User: A valine sits exposed on a short helix of my target, Small CPxCG-related zinc finger protein, with leucines and acidic residues nearby.

Target: MSDHEELTTCEGCSKPIHNGDRYHRGGDVDLCEECAPDYLDLLVTPNSFTDADGGPLTAETAQAIFDEHIAAGGSAEDKMVSKP

Starting minibinder: QSKILEILEEIAEKAGDDEGSREELRKIFAKIYRAYKKKYKEKGNEEALKELRKVAKEFMELMKRPDPDSFIKAIELLKKLLEKLISQ

Modelled complex:
Amino acid sequence: MSDHEELTTCEGCSKPIHNGDRYHRGGDVDLCEECAPDYLDLLVTPNSFTDADGGPLTAETAQAIFDEHIAAGGSAEDKMVSKP
Amino acid sequence: QSKILEILEEIAEKAGDDEGSREELRKIFAKIYRAYKKKYKEKGNEEALKELRKVAKEFMELMKRPDPDSFIKAIELLKKLLEKLISQ
């Protein structure tokens, strides 16, 4: 069993990302929580993010995601990461 | 960088074309934001990163507004950012 095995490497800092870590999977790159984009990055540079179909996010979709995050009590400084 | 300033002046002259001019300005800002975020993160310059974030929030707020004055203010904000970043 490889629960603590290196899953991938952070493209931003080259540190390993292990199974179970929170991280950002952004299409072509994986980023650790420290290097991950936040919701302001989403709003300003939406075409750096991908939708469920693998295409770039539109400005309209990014704004909707940002607004939903703020409405749920989040902040623009929150990192866009998830845990498996 | 003077080429970017010339492009911004051309966009300012289109002050009434909200659809095309706004998209063009957003794309220009996105490129600058990405480049300078990377530069300052690599240098560990936290003060410049905080300033960039503050400007980005203000820029995006101005771009939500439909009036020509807010559009011009967003262009001026970007020009001031470029001058400050170039001088550092």

How do they meet?

Model: That valine, Val44, lies against the binder's Phe29 and Tyr33 in helix 2 and Met60 in helix 3. The target's Leu40 and Leu43 extend the hydrophobic patch, bordered by Asp38, Asp41 and Glu77. All structures and outcomes here are computed, not measured. Mutations are in the binder, and their contact partners belong to the target. Each mutant is compared with the baseline, the best design so far.

User: Lys3 to Arg in helix 1 and Lys27 to Leu in helix 2 replace residues with no steady contact. Does this mutant retain less affinity?

Model: No, it is predicted to hold more, and becomes the baseline. Neither new residue steadily touches the target, so contacts leave the gain unexplained.

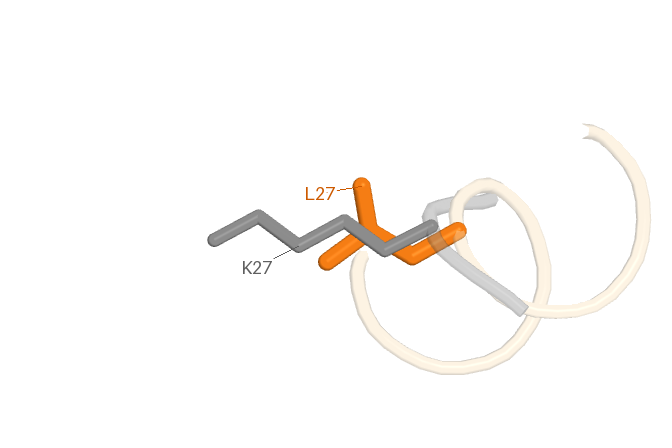
Lys27 to Leu, with old side chains gray, new ones orange and target residues blue, though none is near enough here. In every panel, a dashed line is a polar contact in that particular model; a bond that most other predictions lack is treated as absent in the text.

User: Phe29 packs on Val44, Ala30 grazes Val44 and Thr45, Tyr33 covers the patch and hydrogen-bonds to Asp41, and Arg53 meets Leu40 and Glu77. After Phe29 to Trp, Ala30 to Ile, Tyr33 to Leu and Arg53 to Lys, does binding go down?

Model: Yes, predicted binding falls sharply, and no reliable pose emerges. Extra bulk may crowd Val44, and leucine cannot replace tyrosine's hydrogen bond.

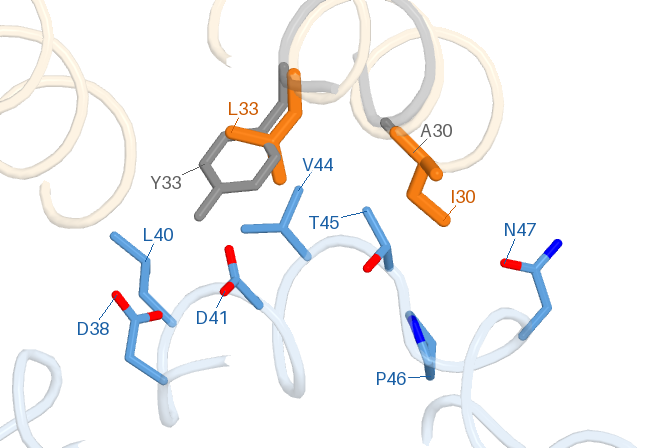
Tyr33 to Leu and Ala30 to Ile, overlaid on the earlier pose near Asp41 and Val44.

User: Arg34 rests on Thr45, and Met60 on Leu43 and Val44. Say what Tyr33 to Phe, Arg34 to His, Arg53 to Ile and Met60 to His do.

Model: They loosen the modelled interaction. The pose shifts and His60 hydrogen-bonds to Gln63, but Phe33 loses Asp41, His34 loses Thr45 and Ile53 loses Glu77. Giving up partners for those acids may contribute.

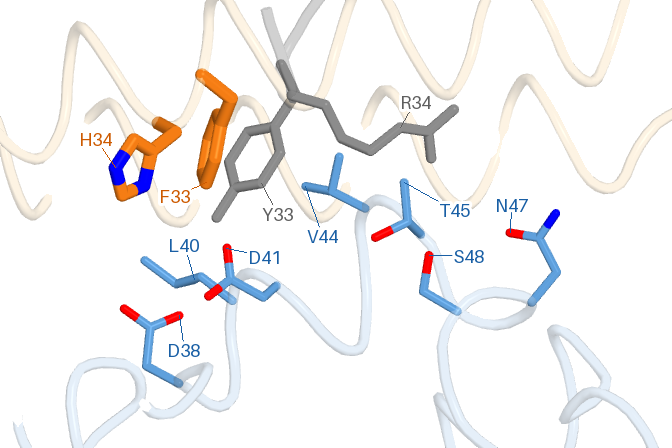
Tyr33 to Phe and Arg34 to His near Asp41, Val44 and Thr45.

User: Lys41 brushes Glu34 and Cys35, Ala56 packs on Leu40, and Lys57 pairs with Glu77. Do Arg34 to Tyr, Lys41 to Ala, Ala56 to Asn and Lys57 to Ile leave less affinity?

Model: Yes, far less is predicted, with no dependable pose. Losing positive charges and placing polar asparagine against Leu40 could both hurt.

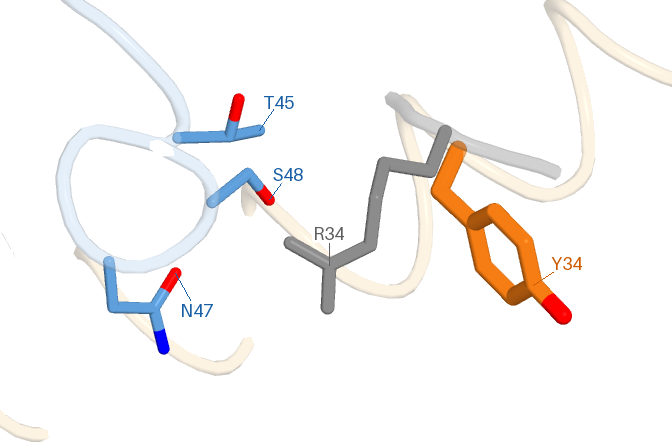
Arg34 to Tyr, overlaid on the earlier pose near Thr45, Asn47 and Ser48.

User: Tyr33 to Met and Lys57 to Leu replace partners of Asp41 and Glu77. Does binding drop?

Model: Yes, steeply in the prediction. Met33 still packs on Leu40 and Val44 in a shifted pose, but the hydrogen bond and salt bridge vanish. Hydrophobic contact apparently fails to compensate here.

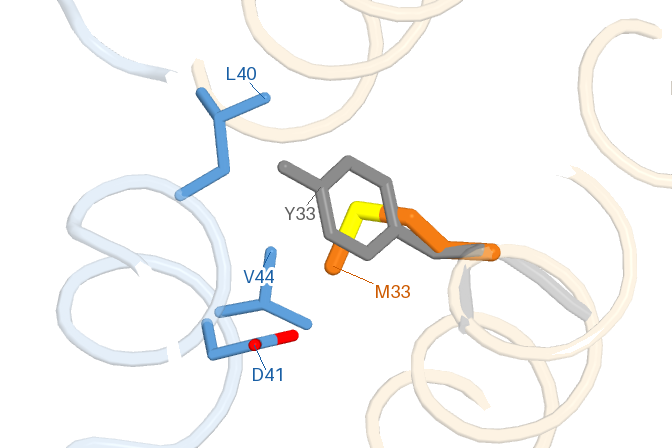
Tyr33 to Met near Leu40, Asp41 and Val44, with the old binder overlaid on the new pose.

User: Ala30 and Lys41 touch lightly, while Arg53 and Lys57 reach Glu77. Say what Ala30 to Gln, Lys41 to Leu, Arg53 to Lys and Lys57 to Arg do.

Model: Nothing notable; the predicted interaction holds, and the baseline stays. Gln30 hydrogen-bonds to Asn47 and Val44's backbone, Lys53 pairs with Asp38 and Asp41, and Arg57 keeps Glu77. The binder's Lys37 loses Asp38, so gains and losses may cancel.

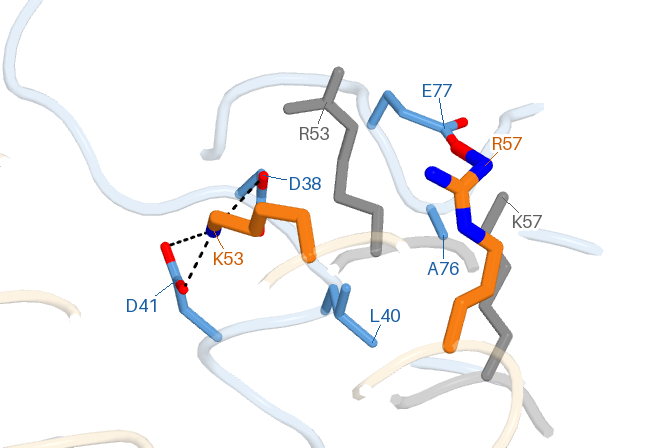
Arg53 to Lys and Lys57 to Arg near Asp38, Asp41 and Glu77.

User: Lys37 bridges Asp38 and Asp41, and Lys64 skims Gln63. With Tyr33 to Ala, Lys37 to Tyr, Lys57 to Tyr and Lys64 to Val, is affinity lower?

Model: No, it is predicted to be similar, so the baseline stands. The binder docks differently, with Tyr37 on Leu40, Ala76 and Glu77, and Tyr57 on Ala59, Glu60 and Gln63. This aromatic packing may offset the lost salt bridges.

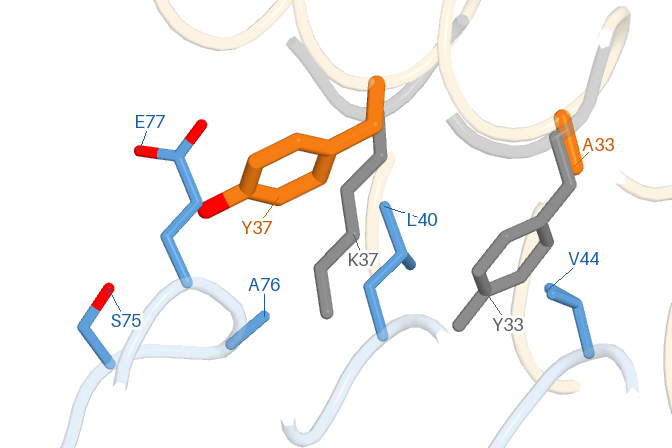
Tyr33 to Ala and Lys37 to Tyr near Leu40, Val44 and Glu77, with the old binder overlaid on the new pose.

User: Phe29 to Trp, Ala30 to Val, Tyr33 to Arg and Arg34 to Glu rework the face against Val44 and Thr45. Does binding go down?

Model: Yes, predicted binding collapses, leaving no trustworthy pose. Tryptophan may again be too large, and glutamate may be repelled by this acidic surface, but neither is tested alone.

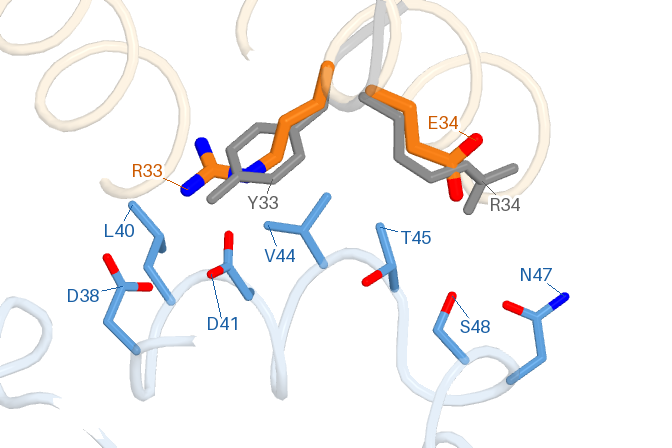
Tyr33 to Arg and Arg34 to Glu, overlaid on the earlier pose near Asp41 and Thr45.

User: Arg22 has no steady partner, and Ala30 just reaches Val44 and Thr45. Say what Arg22 to Lys and Ala30 to Arg do.

Model: They greatly loosen the computed interaction. Arg30 hydrogen-bonds to Val44's backbone, while the binder's Met60 slips off Val44. That hardly explains so large a loss.

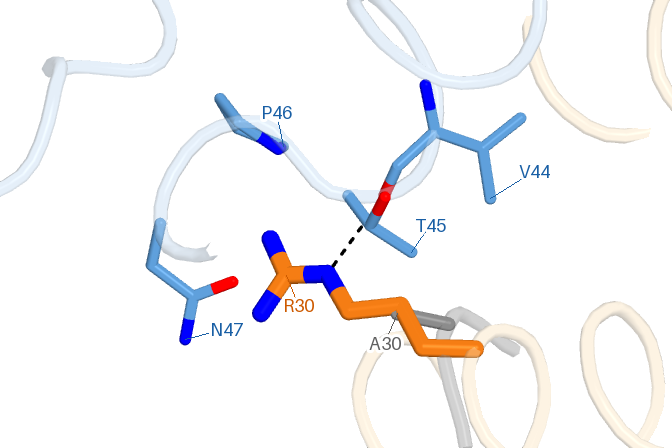
Ala30 to Arg near Val44, Thr45 and Asn47.

User: Ala30, Tyr33 and Met60 surround Val44, and Lys64 skims Gln63. Do Ala30 to Arg, Tyr33 to Arg, Met60 to Val and Lys64 to Asn leave less affinity?

Model: No, more is predicted, and this mutant becomes the baseline. In a shifted pose, Arg30 pairs with Asp41 and hydrogen-bonds to Thr45, while Arg33 bridges Asp38 and Asp41 and packs on Leu40. Val60 keeps Leu43 and Val44, and the binder's Arg26 reaches Val44's backbone. Arginine's long stem and charged tip suit a greasy patch edged with acids. Each new arginine appears earlier in a losing mutant, so the combination probably matters.

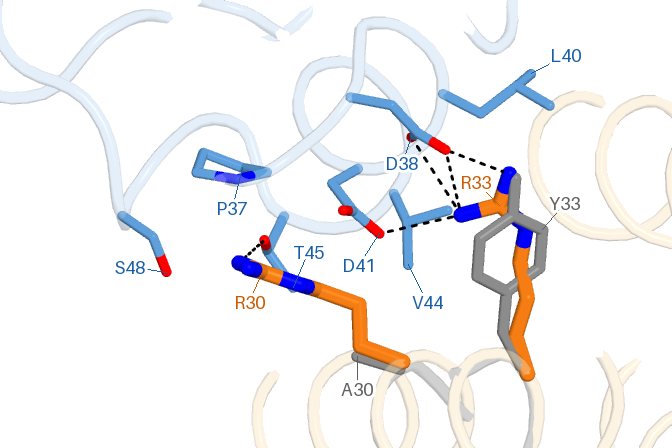
Tyr33 to Arg and Ala30 to Arg near Asp38, Asp41 and Thr45, with the old binder overlaid on the new pose.

User: Arg30 to Lys and Arg33 to His replace those partners of Asp41. Does binding fall?

Model: Yes, by a wide predicted margin, with no credible pose. Lysine lacks arginine's broad hydrogen-bonding tip, and histidine is shorter and mostly neutral, so either could undo the network.

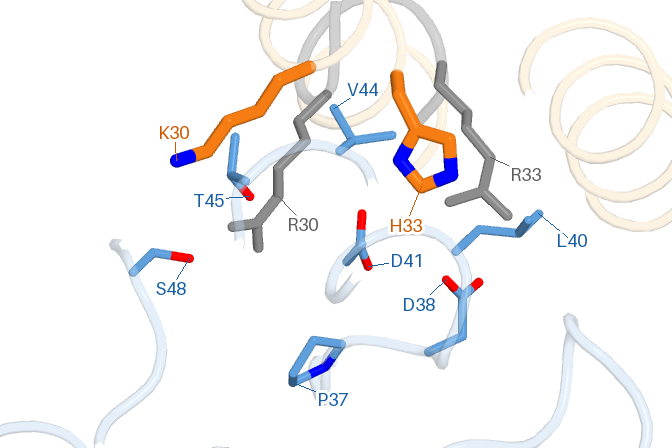
Arg30 to Lys and Arg33 to His near Asp38, Asp41 and Thr45.

User: Arg34 now lies near the like-charged Lys79, and Glu61 has no steady contact. Say what Arg34 to His and Glu61 to Arg do.

Model: Little; the modelled interaction holds and the baseline stays. His34 hydrogen-bonds to Asp41, but the binder's Arg30 loses its Val44 packing, perhaps an even trade.

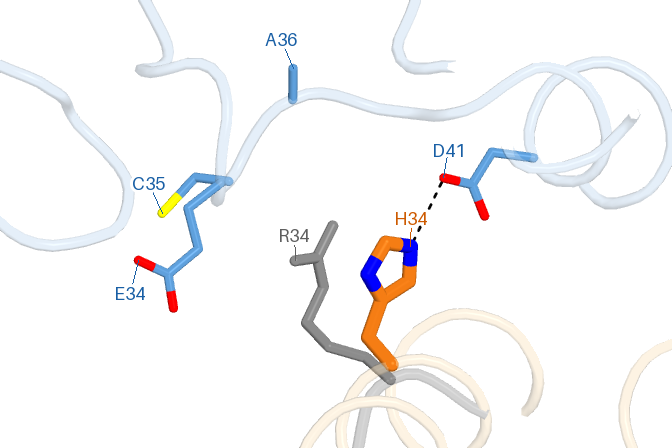
Arg34 to His near Glu34, Cys35 and Asp41.

User: Glu23 grazes Thr45, Asn47 and Ser48, Arg30 holds Asp41, Arg53 holds Glu77, and Phe59 packs on Val44. Is affinity lower with Glu23 to Phe, Arg30 to Glu, Arg53 to Tyr and Phe59 to Tyr?

Model: Yes, far lower in the prediction, and the pose becomes uncertain. Glu30 would face Asp41 with the same charge, and Tyr53 cannot form a salt bridge. Both are plausible causes.

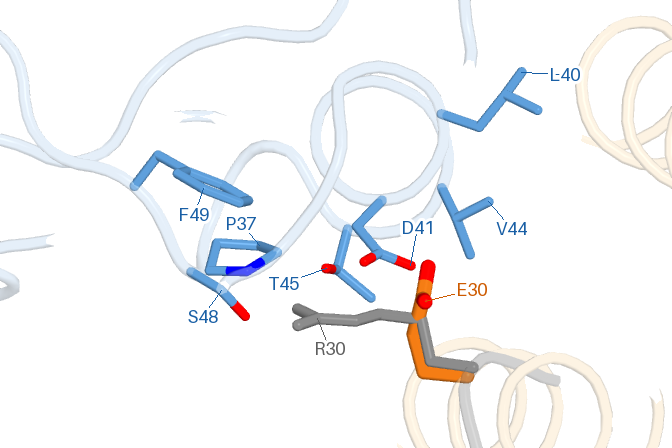
Arg30 to Glu, overlaid on the earlier pose near Asp41, Val44 and Thr45.

User: Arg26 holds Val44, while Arg33 and Lys37 share Asp38. After Glu23 to Leu, Arg26 to Glu, Arg33 to Met and Lys37 to Ala, does binding go down?

Model: Yes, predicted binding plunges, with no convincing pose. Stripping positive charge from helix 2 probably leaves the target's acids unpaired.

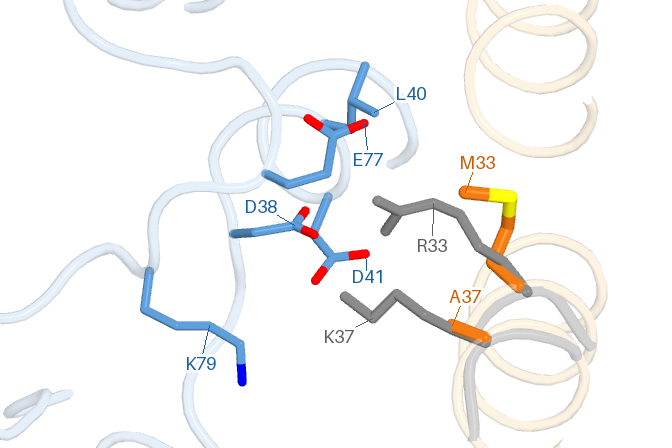
Arg33 to Met and Lys37 to Ala, overlaid on the earlier pose near Asp38, Asp41 and Glu77.

User: Glu23 lies by Asn47, and Arg34 by Lys79. Say what Glu23 to Asn and Arg34 to Lys do.

Model: The predicted interaction is about level, leaving the baseline in place. Asn23 hydrogen-bonds to Asn47, Lys34 brushes Cys35, and the binder's Leu27 loses a contact with Thr45. Both mutated positions seem peripheral.

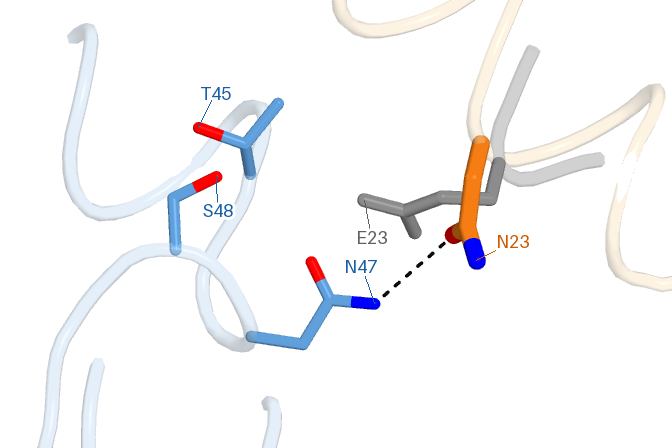
Glu23 to Asn near Thr45, Asn47 and Ser48.

User: Arg26, Arg30 and Val60 enclose Val44, and Lys57 grazes Leu40. Do Arg26 to Ala, Arg30 to Tyr, Lys57 to Met and Val60 to Trp leave less affinity?

Model: Yes, much less is expected, and no firm pose appears. The arginines' polar bonds would go, and tryptophan may overfill the space beside Leu43.

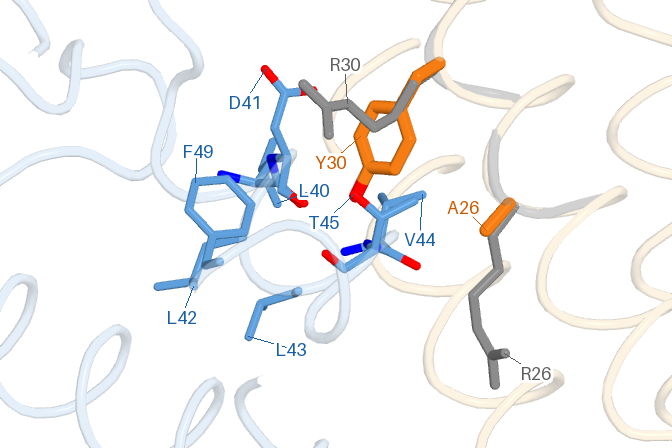
Arg30 to Tyr and Arg26 to Ala, overlaid on the earlier pose near Asp41, Val44 and Thr45.

User: Arg26 bonds to Val44's backbone, and Arg34 sits near Lys79. After Arg26 to Ser and Arg34 to Asn, does binding drop?

Model: Yes, heavily in the prediction, without a reliable pose. Position 34 tolerates other replacements on this baseline, so the likelier cause is serine being too short to reach Val44.

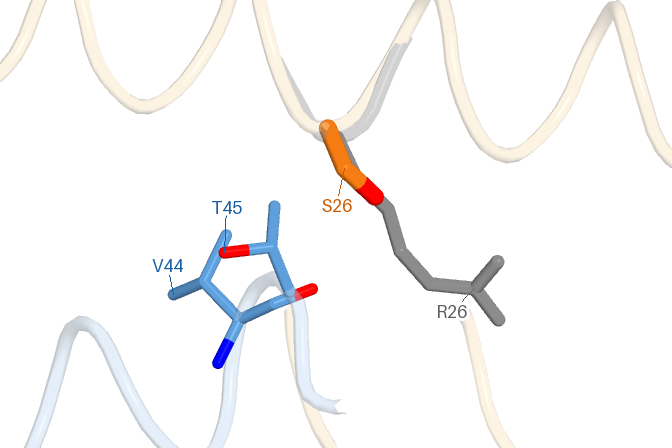
Arg26 to Ser, overlaid on the earlier pose near Val44 and Thr45.

User: Gln1 at the chain's start and Leu52 in helix 3 have no steady contacts. Say what Gln1 to Ser and Leu52 to Gly do.

Model: They tighten the predicted interaction, giving a new baseline. Neither touches the target steadily, but the binder's Arg33 and Lys37 gain salt bridges to Glu77. The effect seems indirect, and glycine usually destabilizes helices, so it makes a poor general recipe.

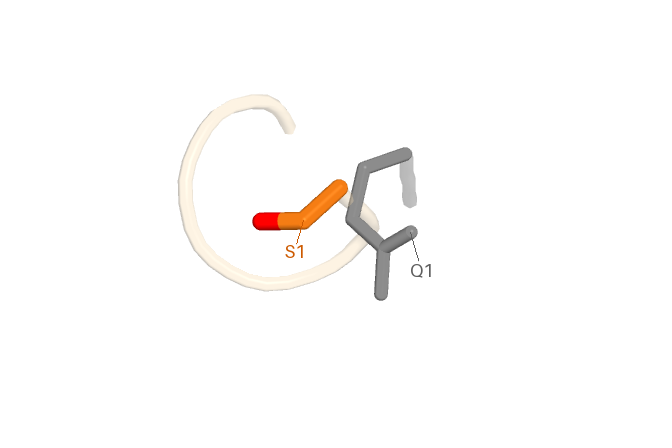
Gln1 to Ser, with no target residue near enough to draw.

User: Glu47 in helix 3 and Asp67 in a loop also lack steady contacts. Is affinity lower with Glu47 to Ala and Asp67 to Thr?

Model: No, it is predicted to stay about the same, and the baseline remains. The binder's Arg26 gains a hydrogen bond to Leu43's backbone while Arg30 loses its Asp41 salt bridge, changes that may balance.

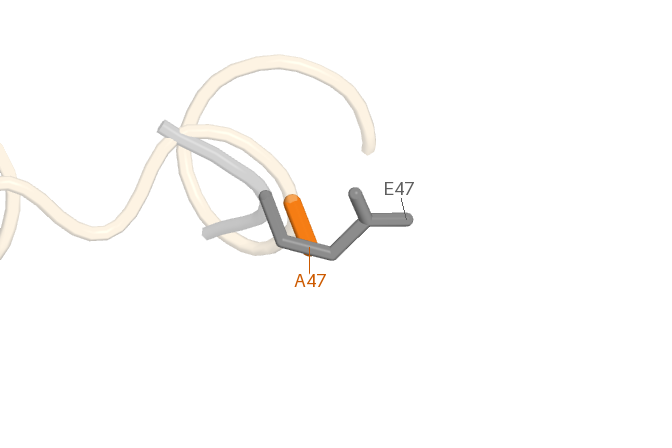
Glu47 to Ala, with no target residue near enough to draw.

User: Which design is best overall, and what does this target want?

Model: The baseline carrying Ser1, Arg3, Leu27, Arg30, Arg33, Gly52, Val60 and Asn64 is predicted to bind far better than the start, with a confidently modelled interface.

Its sequence: SSRILEILEEIAEKAGDDEGSREELRLIFRKIRRAYKKKYKEKGNEEALKEGRKVAKEFVELMNRPDPDSFIKAIELLKKLLEKLISQ

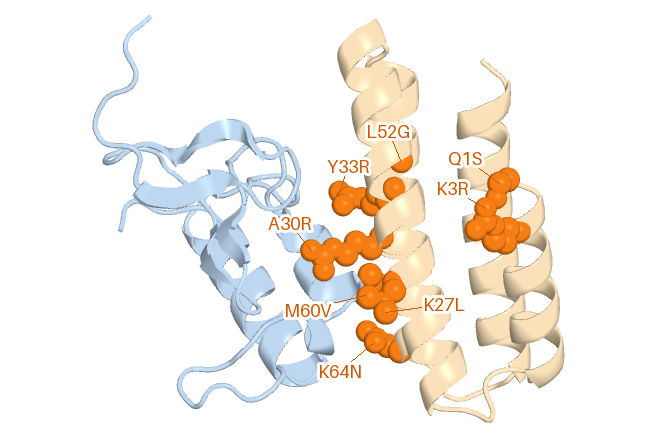
The final complex, target pale blue and binder pale orange, with changed side chains as orange spheres.

The predictions favor a hydrophobic center ringed by positive charge. The binder's Phe29, Phe59 and Val60 cover the target's Val44, with Val60 also on Leu43 and Leu27 on Thr45. Long, basic side chains supply the rest: Arg26 for Val44's backbone, Arg30 for Asp41 and Thr45, and Arg33, Lys37 and Arg53 for the acidic cluster of Asp38, Asp41 and Glu77. Binder positions 23 and 34 allow some variety.

They disfavor tryptophan at binder positions 29 or 60, acids facing the target's acids, and replacing the arginines at 26, 30 and 33, though each of these is seen only alongside other mutations.